Engineer: What surface does the binder cover on sporulation initiation phosphotransferase F from Pirellulales?

Target: MCDSLLIVDDDPDQLDILSRIFPRSDYHVVAVNHPRRALEAASSQQFQVALLDLSLPDMDGMELMQRLQRTQDSLQVIILSGYDYPSSNAKADGAFAVLTKPCSLALLKATVTRALERKVVVSMS

Starting minibinder: MSKKESEENVAVFMKMMERVAKRLKKRGLEEEFPEIVKELKEKGGKSEDFIFMFLQRARQILRRQ

Co-folded model of the target and the binder:
């Protein structure tokens, strides 16, 4: 069984890249371009990790995170920000991590792996 | 990732860079392309990392304009 990953970014090229770097042999990837579609996806299936662009149309990524976590309380959220966002504020709001763009592929992959390991520890309690 | 999958991804990513260059030119921002290349080359990295970071940086510029 593959881990499920939700990716939310309104840039179609960014969604395509992210879907390619998390291969479907290892992940079940749902990539959407709008916060409403993310909420719809979360209403019909469970996710372990979400990658949310901070700057989305109609809703910022922090608000989207909070809405997603109300319905999926074990969801680990990684925020992708175009500016330095204080990580202490984001973690207090429920984010697993905040990555400032441009970020490397290696850092992004490592962060997703760490988020998946956090979910396993929680579920054992 | 297999060598074949990596080569296919690089080809796709290069086409994405071409589209971004056209978008920058259409917006009168073509000079940003070489500036991003210079910025990221000074940081080093592999081709996939370079392209991934390039696309992120270029989108930031396009969104601000």

Analyst: Binder helices 1 and 3 cover the target's helical Ile17, neighbouring acidic residues including Asp11 and Asp13, and the stretch from Lys101 to Leu105. All structures and outcomes here are computed, with no binder made or tested.

Engineer: Are Met16Ile, Leu55Tyr and Arg59Lys worth making together?

Analyst: Probably not; binding is predicted to fall. Binder Met16 and Leu55 originally rest on target Ile17, while binder Arg59 pairs with target Asp10 and Asp11. The variant has no reliable placement, leaving its contacts unknown.

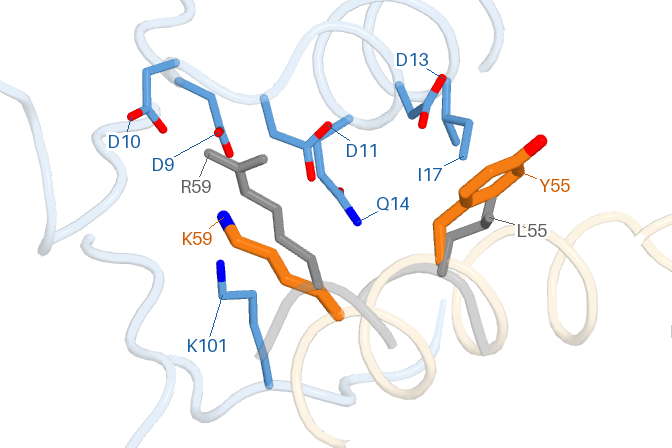
Arg59Lys and Leu55Tyr near target Asp11 and Ile17, with old side chains gray, new ones orange and target residues blue. Only one of the repeated predictions is pictured each time, with dashes for its possible hydrogen bonds; only those that persist from model to model count as bonds in the text.

Engineer: Rate Met16Ile, Phe33Tyr and Phe52Leu: helps, hurts or neutral?

Analyst: Hurts, by prediction. Binder Phe33, in helix 2, makes no lasting contact, but Phe52, in helix 3, nestles among target Ile17, Leu18, Leu105 and Leu108. Leucine might underfill that greasy patch here, though the pose is uncertain.

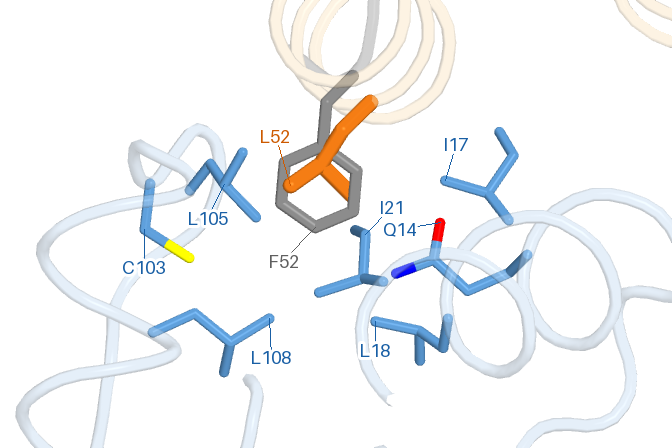
Phe52Leu beside target Ile17, Leu18 and Leu105.

Engineer: Lys4Glu with Phe52Leu would impair recognition. True?

Analyst: True, severely, in the model. Binder Lys4 has no steady target partner, and without a dependable pose, the charge reversal and lost ring cannot be disentangled.

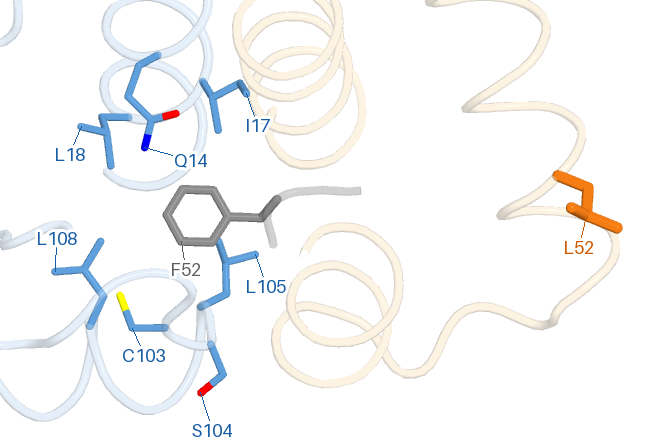
Phe52Leu, overlaid on the parent's pose, near target Ile17 and Leu108.

Engineer: Does Phe52Leu with Leu55Tyr bind more tightly than the parent sequence?

Analyst: No, less tightly, as predicted. Both replace binder side chains lying against target Ile17, and where the replacements sit is unresolved.

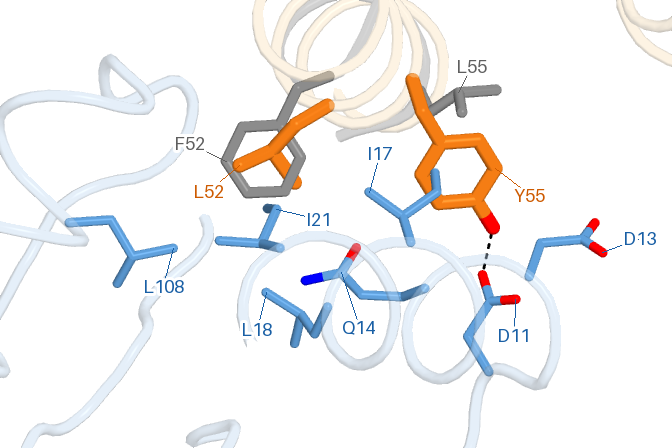
Phe52Leu and Leu55Tyr around target Gln14 and Ile17.

Engineer: Can Arg19Leu, Glu48Lys and Gln56Glu be regarded as beneficial?

Analyst: No, they are predicted to be very detrimental, with no clear docking. Binder Glu48 only grazes the target, but leucine cannot keep Arg19's salt bridge to target Asp13. Glutamate also brings charge to where binder Gln56 hydrogen-bonds with the target's Cys103 backbone.

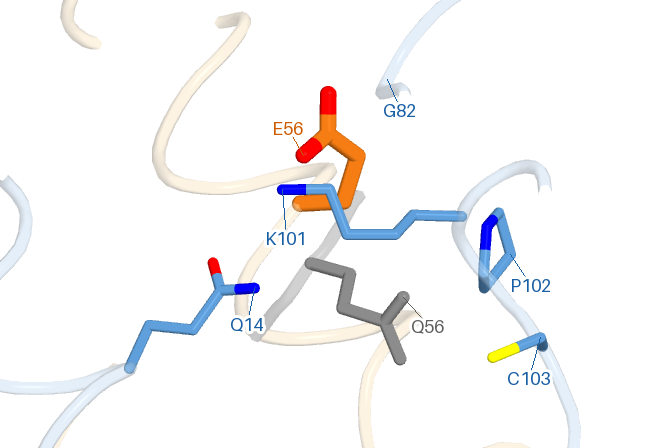
Gln56Glu beside target Lys101, Pro102 and Cys103.

Engineer: Tell me what Phe13Thr, Met16His and Arg59Lys do to affinity.

Analyst: They lower predicted affinity. Binder Phe13 and Met16 cover target Ile17, which more polar replacements may shield poorly, though no trustworthy pose confirms this.

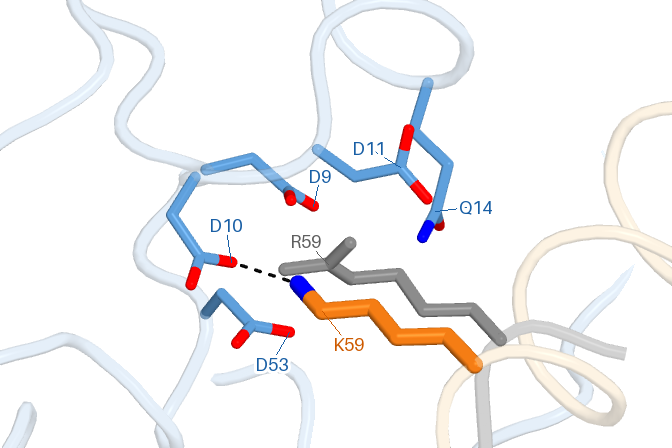
Arg59Lys near target Asp10 and Asp11.

Engineer: What about Phe13Asn, Glu48Asn and Gln56Lys? Worth it?

Analyst: Probably not; a steep fall is predicted, with placement unsettled. The binder loses its ring against target Ile17, and its new Lys56 might be repelled by target Lys101.

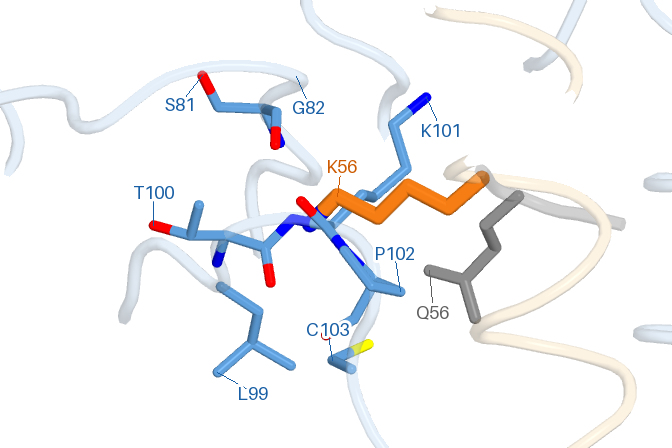
Gln56Lys, overlaid on the parent's pose, near target Lys101 and Cys103.

Engineer: How do Asp49Pro, Gln56Phe and Arg59Tyr rate?

Analyst: They hurt badly in the prediction, which finds no convincing pose. The new side chains cannot reproduce binder Asp49's and Gln56's hydrogen bonds to the target backbone, or Arg59's salt bridges. Proline may also distort helix 3.

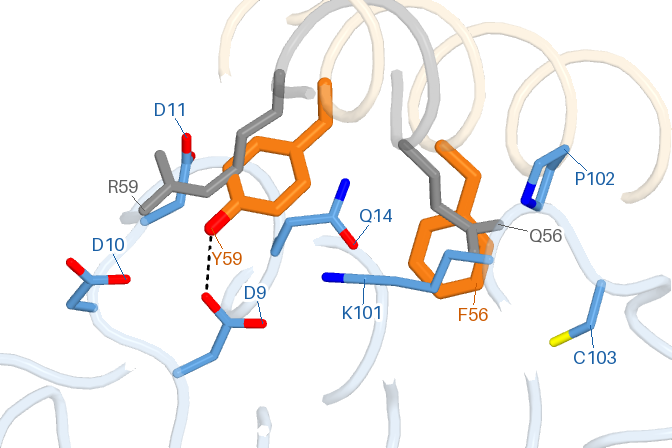
Arg59Tyr and Gln56Phe near target Asp11 and Pro102.

Engineer: Met16Ile, Phe52Leu and Met53Gln would impair recognition. True?

Analyst: True, recognition is predicted to suffer. Binder Met53 lies along target Pro102 to Ser104, so making it polar while shrinking its neighbour may weaken packing. The new arrangement is uncertain.

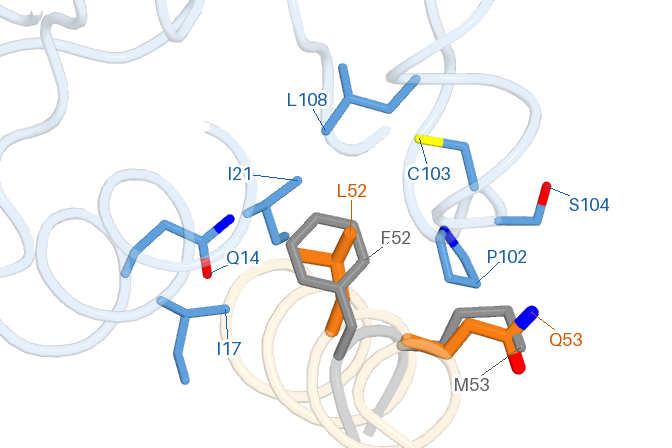
Phe52Leu and Met53Gln near target Ile17 and Pro102.

Engineer: Do Arg19Met, Glu48Asp and Leu55Phe tighten binding?

Analyst: No, modelled binding is much weaker. Methionine lacks the charge that pairs binder Arg19 with target Asp13, but without a credible pose, no single change can be blamed.

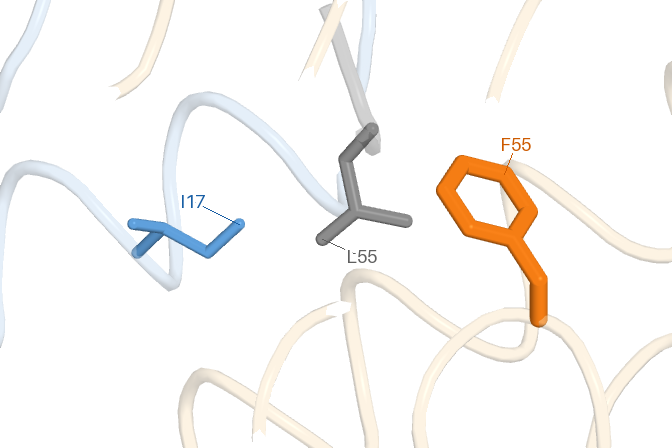
Leu55Phe, overlaid on the parent's pose, beside target Ile17.

Engineer: Are Lys46Ser, Asp49Gly and Phe52Leu beneficial?

Analyst: Yes, strongly so by prediction, and this becomes the parent sequence. Binder Ser46, in a loop, and Gly49 just brush target Leu105, giving up Asp49's hydrogen bond. Binder Leu52 covers a smaller patch, target Ile17 and Ile21, while binder Phe13 gains target Arg20 and binder Ile51 gains target Ile17. Smaller side chains may let the helices settle differently. Since Phe52Leu also appears in losing variants, the credit belongs to the combination.

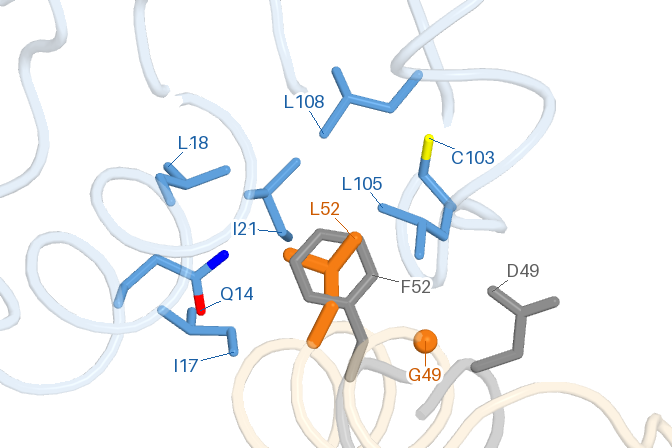
Phe52Leu and Asp49Gly near target Ile17, Ile21 and Leu105.

Engineer: What do Val12Leu, Arg23Gln and Leu40Ser do to affinity?

Analyst: They are expected to lower it. Binder Leu12 keeps valine's contact with target Arg20, but the other changes remove light touches on target Asp11, Asp13 and Pro102. Binder Phe13 also leaves target Arg20, so small losses may add up.

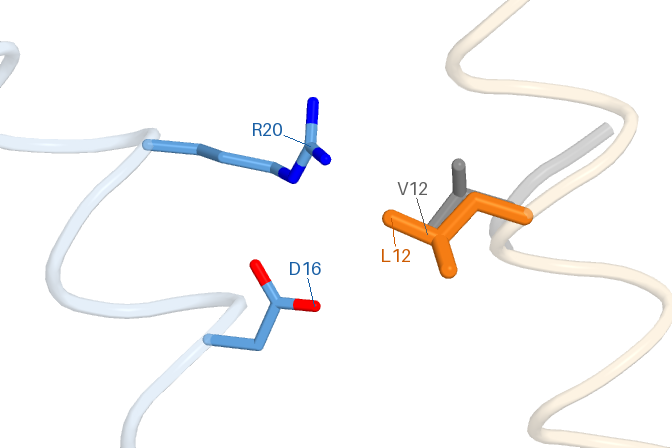
Val12Leu beside target Asp16 and Arg20.

Engineer: Are Glu48Leu, Arg59Tyr and Arg64Ser worth making?

Analyst: Probably not; predicted binding drops sharply. Binder Leu48 gains hydrophobic packing, and Ser64 loses only a glancing contact. Binder Tyr59 hydrogen-bonds to target Asp10 but forfeits arginine's salt bridges to target Asp9, Asp10 and Asp53. That acidic cluster probably prefers a positive partner.

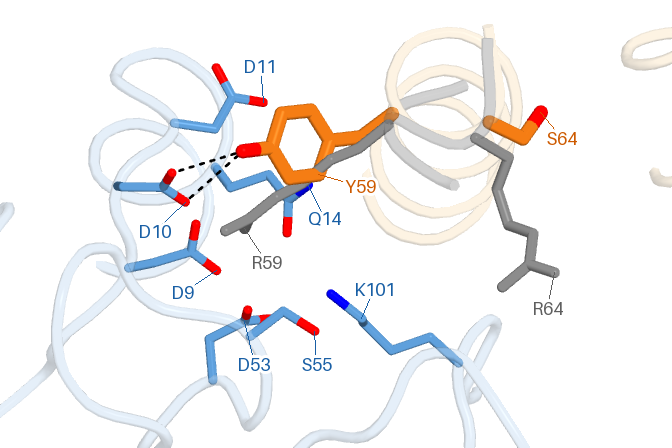
Arg59Tyr and Arg64Ser near target Asp9, Asp10 and Asp53.

Engineer: Rate Phe13Gly, Arg63Asn and Arg64Met.

Analyst: They hurt greatly, as modelled. None of the replacements holds a target contact. Binder Phe13's packing on target Ile17 and Arg20 disappears, as do binder Arg63's salt bridges to target Asp10 and Asp53. Glycine may also loosen helix 1.

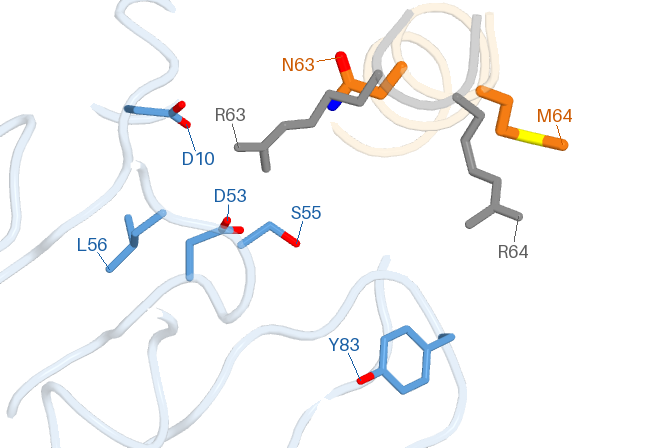
Arg63Asn and Arg64Met near target Asp10, Asp53 and Tyr83.

Engineer: Met16Ile with Leu55Tyr would impair recognition. True?

Analyst: Not true; predicted recognition improves greatly, making this the parent sequence. Binder Ile16 keeps target Asp13 and Ile17 but releases target Asp16. Binder Tyr55 keeps leucine's contacts, reaches target Gln14 and hydrogen-bonds to target Asp11; a ring tipped with a hydroxyl plausibly suits this border between greasy and acidic surface. Binder Glu5 and Asn9 also gain hydrogen bonds to the target backbone. The same pair loses alongside Arg59Lys in the starting sequence, so context seems to matter.

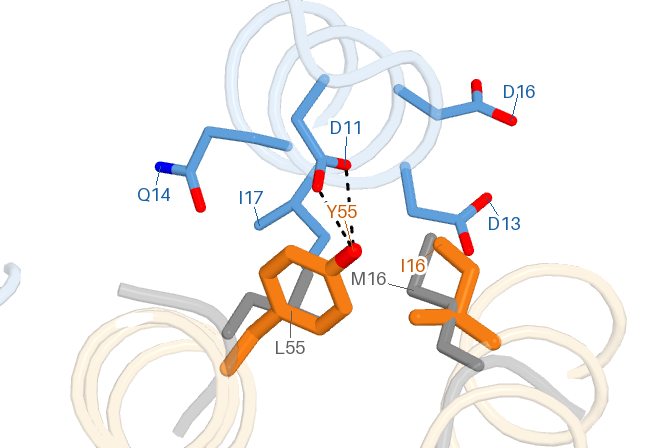
Leu55Tyr and Met16Ile near target Asp11, Asp13 and Ile17.

Engineer: Does Leu52Thr with Gln56Pro bind more tightly?

Analyst: No, far less tightly, by prediction, and with no secure pose. Threonine offers less hydrophobic surface to target Ile17 and Leu105. Proline cannot supply glutamine's hydrogen bond to target Cys103 and may kink helix 3.

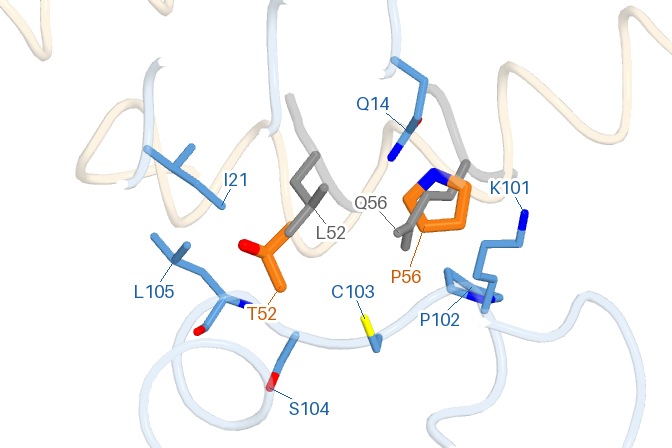
Leu52Thr and Gln56Pro, overlaid on the parent's pose, near target Cys103 and Leu105.

Engineer: Would you call Asn9Trp, Ile16Leu and Leu52Met beneficial?

Analyst: No, they are computed to be highly detrimental. Binder Leu16 keeps isoleucine's partners and Met52 reaches further, to target Leu108. But binder Trp9, though touching target Arg20 and Ile21, loses asparagine's hydrogen bonds to Arg20, and binder Met1 and Glu5 detach. Wider packing may not compensate for unseating that end of helix 1.

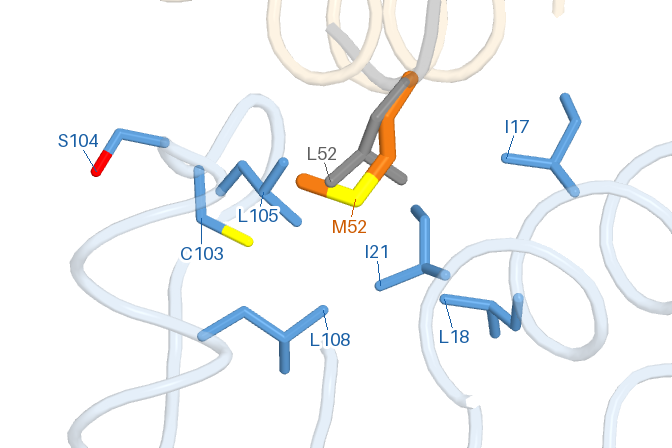
Leu52Met among target Ile17, Ile21, Leu105 and Leu108.

Engineer: Tell me what Gly49Ala, Arg59Lys and Gln60Arg do to affinity.

Analyst: They raise predicted affinity and are carried forward. Binder Ala49 rests against target Leu105, which glycine only skims, and may steady the helix. Binder Lys59 keeps the salt bridge to target Asp11, giving up arginine's others but also its closeness to the positive target Lys101. Binder Arg60 preserves the hydrogen bond to that lysine's backbone. Their separate contributions are unknown.

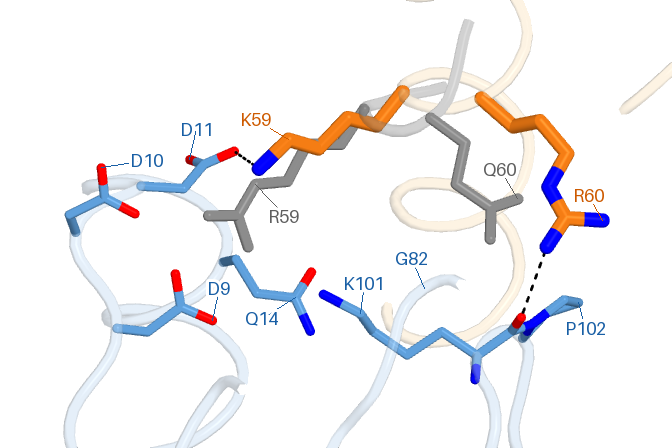
Arg59Lys and Gln60Arg near target Asp11 and Lys101.

Engineer: Which design is best overall?

Analyst: That one, with a confidently modelled interface and predicted binding far above the start. It carries Met16Ile, Lys46Ser, Asp49Ala, Phe52Leu, Leu55Tyr, Arg59Lys and Gln60Arg.

Final binder: MSKKESEENVAVFMKIMERVAKRLKKRGLEEEFPEIVKELKEKGGSSEAFILMFYQRAKRILRRQ

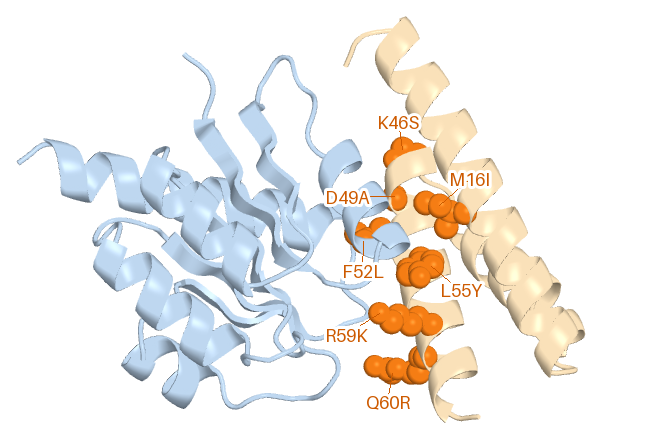
The final complex, with the target pale blue, the binder pale orange and side chains differing from the start as orange spheres.

Engineer: What does this target want from a binder?

Analyst: The predictions favor hydrophobic cover for target Ile17 from binder Phe13, Ile16, Ile51 and Leu52, with a small residue at binder position 49 beside target Leu105. At the acidic edge, they favor binder Tyr55 and positive residues at positions 19 and 59, facing target Asp13 and Asp11. Binder Glu5, Asn9, Gln56 and Arg60 supply hydrogen bonds to the target backbone.

They disfavor variants with proline in helix 3, small or polar replacements for binder Phe13, lost positive charge at binder positions 19, 59 or 63, or replacements for binder Asn9 or Gln56. These lessons all come from combined changes, whose value can depend on the surrounding sequence.